Researcher: The target is a MarR family transcriptional regulator from Velamenicoccus archaeovorus, possibly just one domain: MSQLMPTIMRGILKRHADEVTSGEITISQYLVMEMLRRKGAMKMTQIALEMGITLPAATGLIDRLHGTKILDRLYDQDDRRVVRIHLTPKGCRLFLQLSRKREKMVKHIFGKISEEERQTYLKILRKIRDVIYEKP

The starting nanobody, numbered sequentially, is: QVQLVESGGGLVQPGGSLRLSCAASRSVISKSDMGWYRQAPGKERESVASHTVKGGRLYADSVKGRFTISRDNAKNTVYLQMNSLKPEDTAVYYCTTLYYDDGEISWGQGTQVTVSS

The predicted pose of the binder on its target:
Amino acid sequence: MSQLMPTIMRGILKRHADEVTSGEITISQYLVMEMLRRKGAMKMTQIALEMGITLPAATGLIDRLHGTKILDRLYDQDDRRVVRIHLTPKGCRLFLQLSRKREKMVKHIFGKISEEERQTYLKILRKIRDVIYEKP
Amino acid sequence: QVQLVESGGGLVQPGGSLRLSCAASRSVISKSDMGWYRQAPGKERESVASHTVKGGRLYADSVKGRFTISRDNAKNTVYLQMNSLKPEDTAVYYCTTLYYDDGEISWGQGTQVTVSS
């Protein structure tokens, strides 16, 4: 178990880099886009916190995405000094294209197991999720 | 699949005001982040304002304090009130849905705003 999980994780990350993002953006940039797509506009500090990275690291990711017009910095109406990171329509379109590639990758990987195996796997994953997010 | 129609553009003198409207073909305004974008001749399309589904209103640095985005869910319409207009605001203005569930981004034809003396 302990050796198998890291091997599987590295394999999935490599496939994601090869088949989904394909050098177009990094995996970290994809995850920022996913988070913005799901949660809407966010402050840089929120992005850093949610990603589990330093503020300078988050700033670097955002600067590169801003330079390619994938996201914008917009100012809050109530406090004009507050900046929120917002996914552009170009960014939304790119994320959806990449999400379709990810769905194909996932379908290919899990298409080799039976429906019974898949249902058992999902049941186990739900139990693991509940343990991981259980409060002390 | 959402049709968006912009209106309210025109010719105005510097310092003037215009109110742009964006009518959606179906009840999408209450469920989507809505945005205004503009494109000046020879430039790339840029963000102007966003109205999030949670009520946040966000503005580009170049227009903050002068422009106000709002929505009327009952009329399925988004507005952009533009005050203190400058020649630099001259552009075609577009309304769009952001983060739409189906993932397809719809652009309207746009409405021309010209600020000139």

None of these binders has been made or tested; all structures and binding effects are predictions.

What does K31I+L98I+Y100D do? Binder K31 has no steady contact, L98 rests on target H86 and P89, and Y100's backbone hydrogen-bonds to target R37.

Modeller: This candidate is predicted to bind far more weakly, with no reliable pose. The three substitutions arrive together, so none can be singled out.

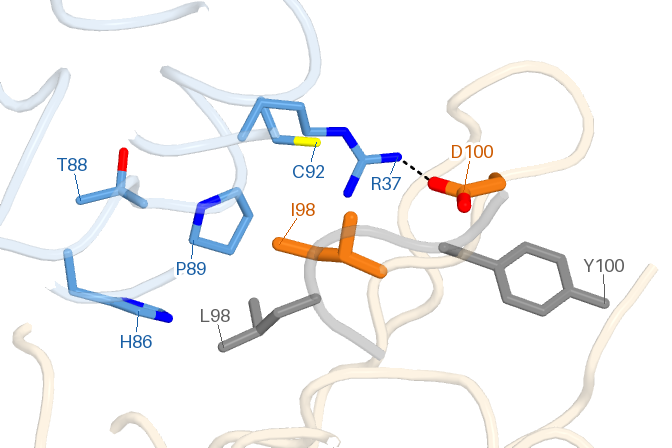
L98I and Y100D near target R37, H86 and P89, with old side chains gray, new ones orange and target residues blue. The close-ups each come from a single predicted structure, whose polar contacts are dashed; the text counts only contacts that most of the models share.

Researcher: And Y100L alone, at that backbone contact with target R37?

Modeller: Its rank is essentially unchanged, so the starting design remains the current lead. Leucine keeps the hydrogen bond, which needs no particular side chain, although binder L98 slips off target H86 and I105 off P89.

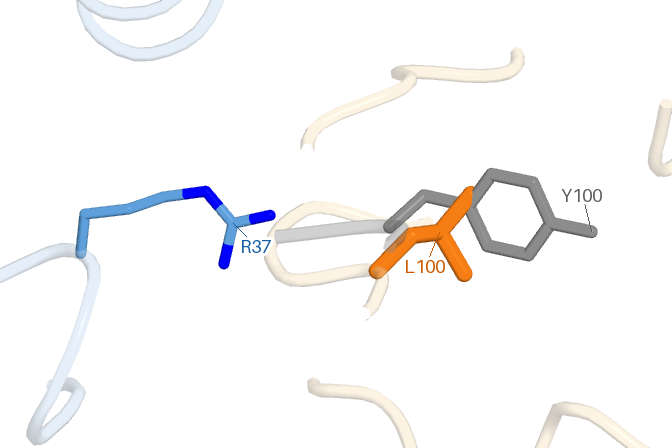
Y100L beside target R37.

Researcher: In CDR2, binder L58 lies against target L74, D76 and R84. What about L58S?

Modeller: It is expected to reduce affinity sharply, and no dependable pose emerges. Serine is probably too small and polar to cover target L74 and the hydrocarbon stretch of R84.

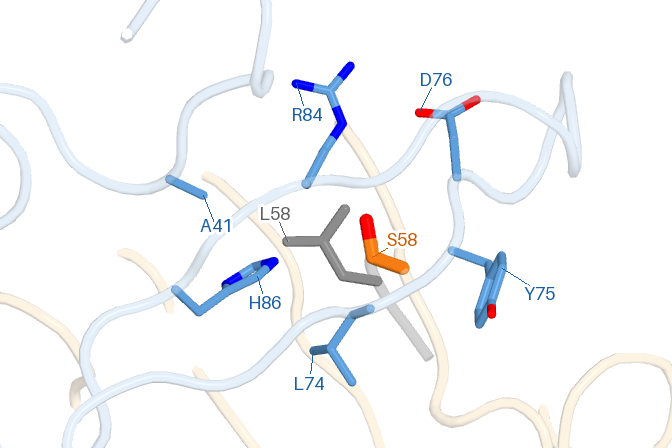
L58S among target L74, D76 and R84.

Researcher: Next is S50H+R57I+Y59H. Binder S50 hydrogen-bonds to target H86. R57 and Y59 pair backbones with target Q77 and Y75 respectively; both lean on Q77, and R57 makes a further hydrogen bond to it.

Modeller: It ranks about level and is not kept. Both backbone pairings survive, but the other hydrogen bonds go. H50 sits against target L74 and H86, and binder K54 reaches target R38's backbone, while L58 and L98 lose some packing. Gains and losses may cancel.

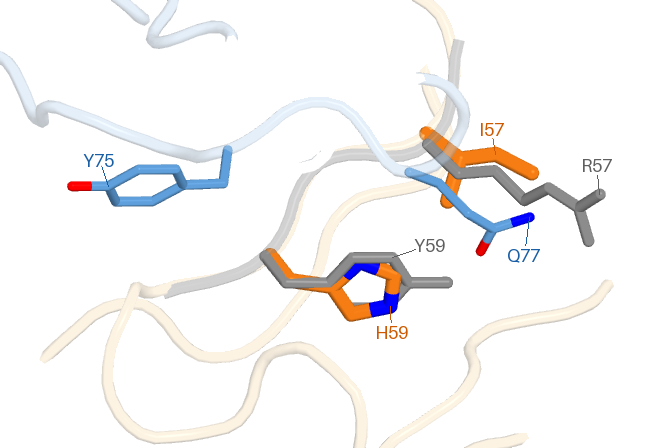
R57I and Y59H alongside target Y75 and Q77.

Researcher: What about R57Y+D101S? Binder R57 holds target Q77, while D101 only grazes target R37.

Modeller: The pair ranks far lower and cannot be placed with confidence. The earlier isoleucine suggests that arginine is dispensable at 57, so tyrosine's bulk or the loss of D101 could be responsible.

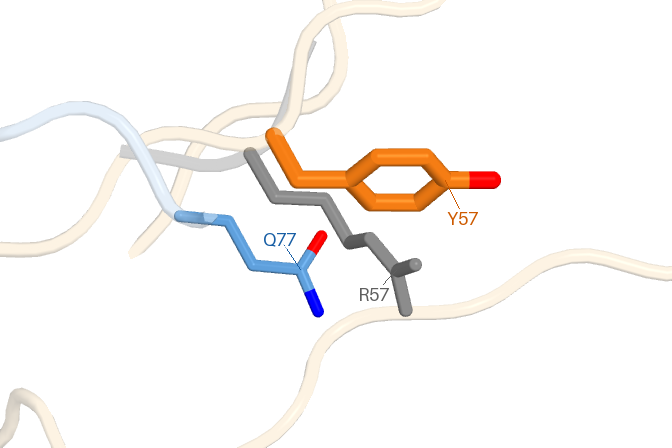
R57Y next to target Q77.

Researcher: Now L98I+Y99F, in CDR3. Binder L98 touches target H86 and P89. Y99 contacts target R37, G40, L87 and C92, and hydrogen-bonds to L87's backbone.

Modeller: This is predicted to bind more tightly and becomes the current lead. I98 lies on target P89 and C92, F99 merely brushes R37, and binder Y100 now rests against R37. The loop may settle better, but with so much lost at 99, the contacts do not really explain the gain.

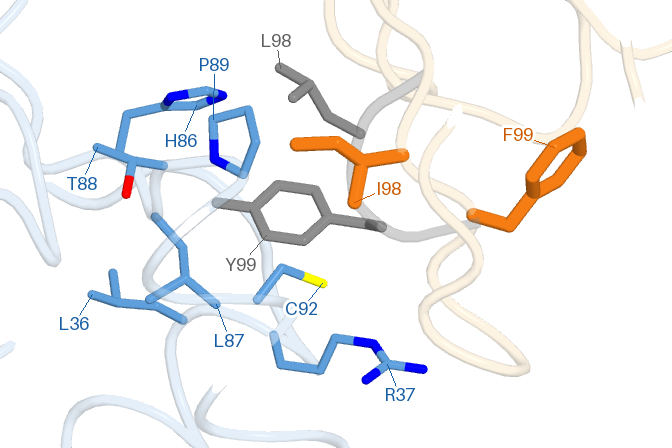
L98I and Y99F near target R37, L87, P89 and C92.

Researcher: How does L58E+Y100M+I105L fare? In the current lead, L58 covers target L74 and R84, Y100 holds R37, and I105 lies across P89, C92 and R93.

Modeller: It ranks much lower, without a credible pose. A charge beside hydrophobic target L74 is a plausible cause, though the other substitutions may contribute.

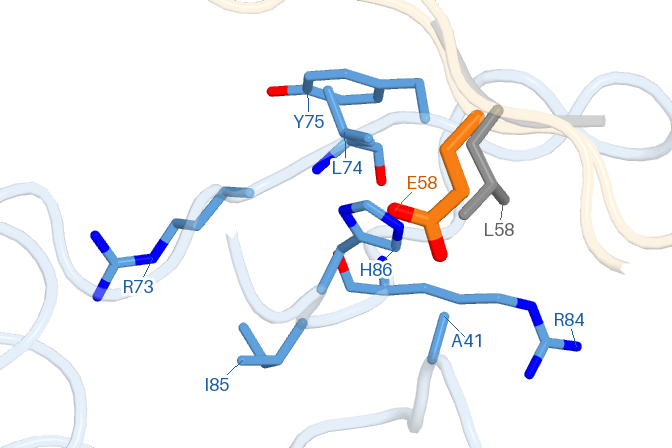
L58E, overlaid on the earlier design's pose, near target L74 and R84.

Researcher: And S50N+L58Y, changing the hydrogen-bond partner of target H86 and the leucine on L74 and R84?

Modeller: Binding is predicted to be far weaker, and the pose is uncertain. Tyrosine may be too large for the leucine's place, but this pair cannot separate that from the asparagine's effect.

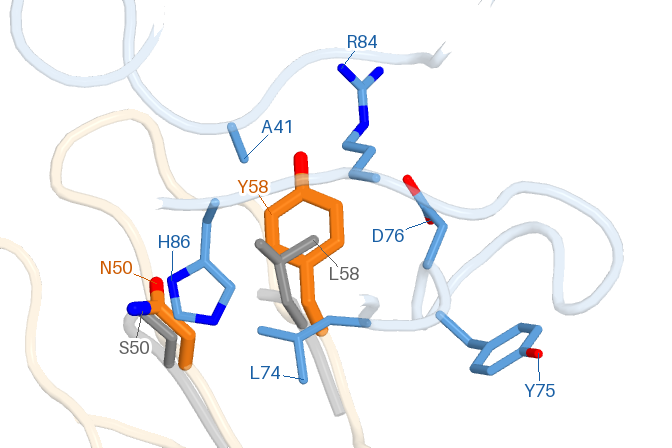
L58Y and S50N near target L74, R84 and H86.

Researcher: Binder V53, in CDR2, has no lasting contact with the target. What does V53R do?

Modeller: It is expected to enhance affinity and joins the current lead. The arginine hydrogen-bonds to the backbones of target R37 and R38, near a helix end, where exposed carbonyls probably suit a long, positive donor. Binder D33 also gains a hydrogen bond to target H86, and S47 packs against D72.

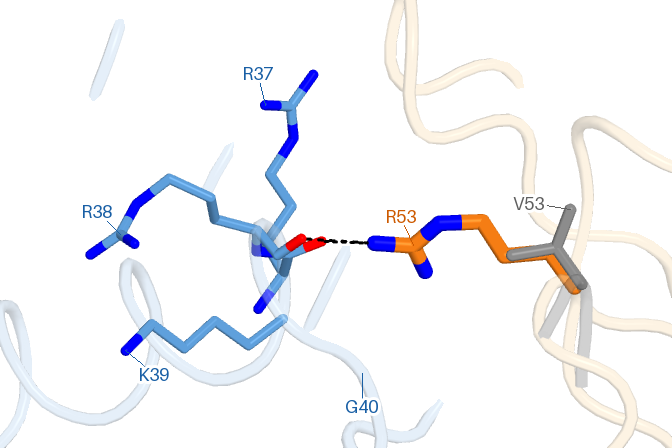
V53R beside target R37, R38, K39 and G40.

Researcher: What about L58W, again over target L74 and R84?

Modeller: The rank falls steeply, and no reliable pose remains. With serine also disfavored on its own, the site seems to need leucine's size and shape as well as its hydrophobicity.

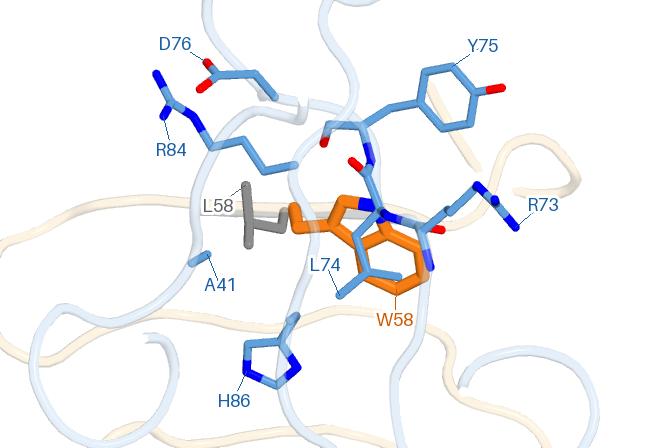
L58W, overlaid on the earlier design's pose, near target L74, D76 and R84.

Researcher: Then T52R+D102N? Binder T52 hardly reaches target H86, and D102 just skims R37 and L96.

Modeller: A large reduction in affinity is expected, with no convincing pose. Such faint contacts explain little. Both substitutions make the binder more positive against an arginine-rich surface, which might matter, though the gain from V53R shows that placement counts too.

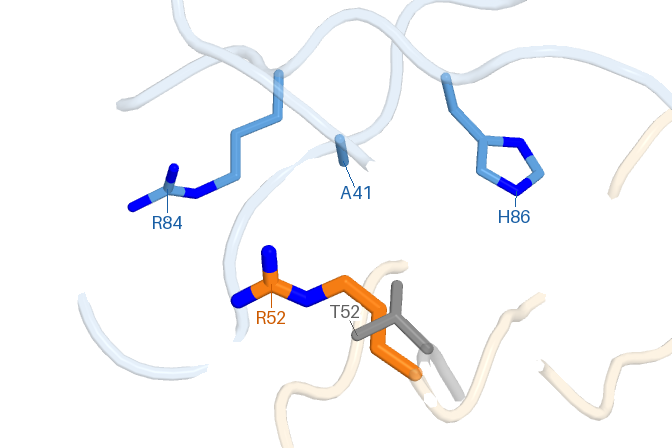
T52R near target A41, R84 and H86.

Researcher: Binder Y59 pairs its backbone with target Y75, and both touches and hydrogen-bonds to Q77. What does Y59F do?

Modeller: Predicted affinity holds about steady, and the current lead stays. The backbone pairing and packing remain, while this residue and binder R57 each lose a hydrogen bond to target Q77. The hydroxyl appears expendable.

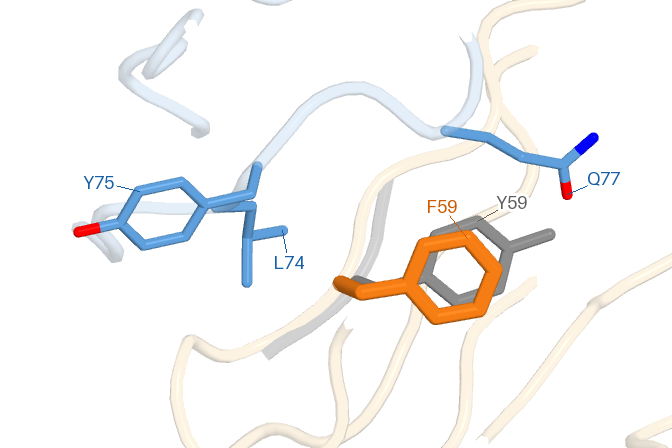
Y59F beside target L74, Y75 and Q77.

Researcher: And K54L+L58F+D101L? Binder K54 hydrogen-bonds to target K39's backbone, L58 sits on L74 and R84, and D101 is at the fringe of R37.

Modeller: This candidate is predicted to bind much more weakly and has no trustworthy pose. Another ring at 58 fits the pattern, but leucine at 54 also cannot donate lysine's hydrogen bond, so the cause is unresolved.

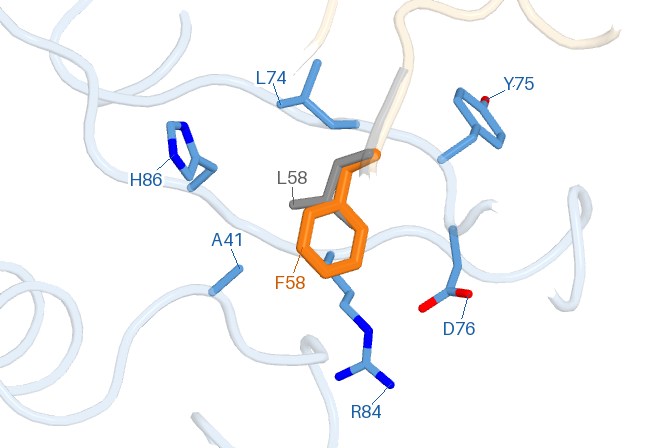
L58F, overlaid on the earlier design's pose, near target L74, D76 and R84.

Researcher: What happens with I105S, where the binder's isoleucine spans target P89, C92 and R93?

Modeller: It ranks about the same and is not carried forward. Serine stays on P89 and hydrogen-bonds to R93, while binder D101's backbone bonds to target R37. These polar contacts may offset the lost packing.

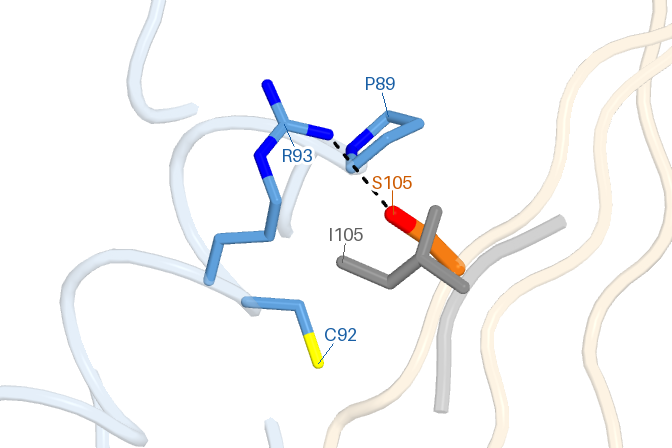
I105S against target P89, C92 and R93.

Researcher: What about S50N+Y59F+I105P? Binder S50 bonds to target H86, Y59 lies along Y75 and Q77, and I105 covers P89, C92 and R93.

Modeller: It ranks higher and becomes the current lead. N50 both bonds to and rests on target H86, F59 keeps the backbone pairing, and P105 retains isoleucine's partners. Binder E104 gains a salt bridge to target R93, I98 reaches T88, and F99 takes over from Y100 in backbone bonding to R37. Binder R53 loses its bond to R37, and K64 its packing on target R80.

Y59F alone is neutral, so the gain may come from asparagine's fit or proline stiffening CDR3, though neither is isolated. N50's presence here also points to L58Y as the earlier pair's problem.

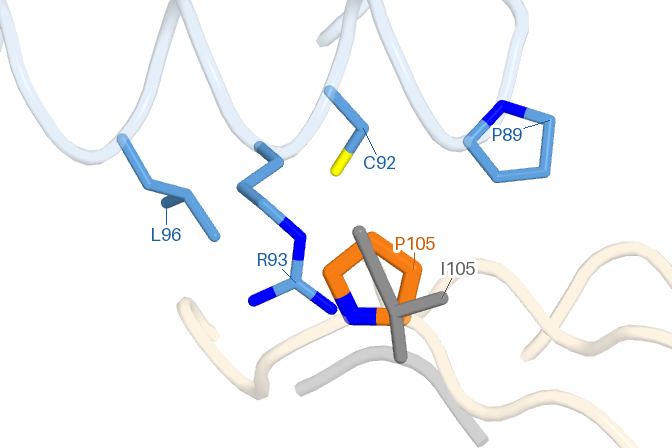
I105P against target P89, C92, R93 and L96.

Researcher: Which design is best overall?

Modeller: That one, carrying S50N+V53R+Y59F+L98I+Y99F+I105P. It is predicted to bind far more tightly than the start, with moderate confidence in its interface. Its sequence is: QVQLVESGGGLVQPGGSLRLSCAASRSVISKSDMGWYRQAPGKERESVANHTRKGGRLFADSVKGRFTISRDNAKNTVYLQMNSLKPEDTAVYYCTTIFYDDGEPSWGQGTQVTVSS

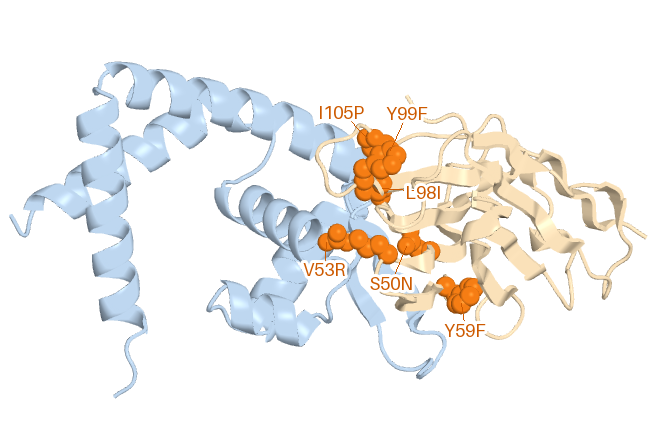
The final complex, with the target pale blue, the binder pale orange and side chains that differ from the start as orange spheres.

Researcher: So what does this target want from a binder?

Modeller: The predictions favor leucine at binder 58, against target L74, D76 and R84, flanked by backbone pairing from 57 and 59 to target Q77 and Y75. They favor polar partners for target H86 at binder 33 and 50, and long, positive donors at 53 and 54 near the backbone of target R37 to K39, although R53's contacts fade in the final model.

In CDR3, they favor compact nonpolar residues at 98 and 105 over target P89 and C92, with framework Y37 and W107 also on P89, though serine is tolerated at 105. The backbone around binder 99 and 100 holds target R37, and acidic E104 meets target R93 and R100.

Above all, they argue against replacing binder L58: small, acidic and aromatic alternatives all appear only in candidates that rank far lower. The same is true of every candidate that removes an aspartate at 101 or 102, though those substitutions never come alone.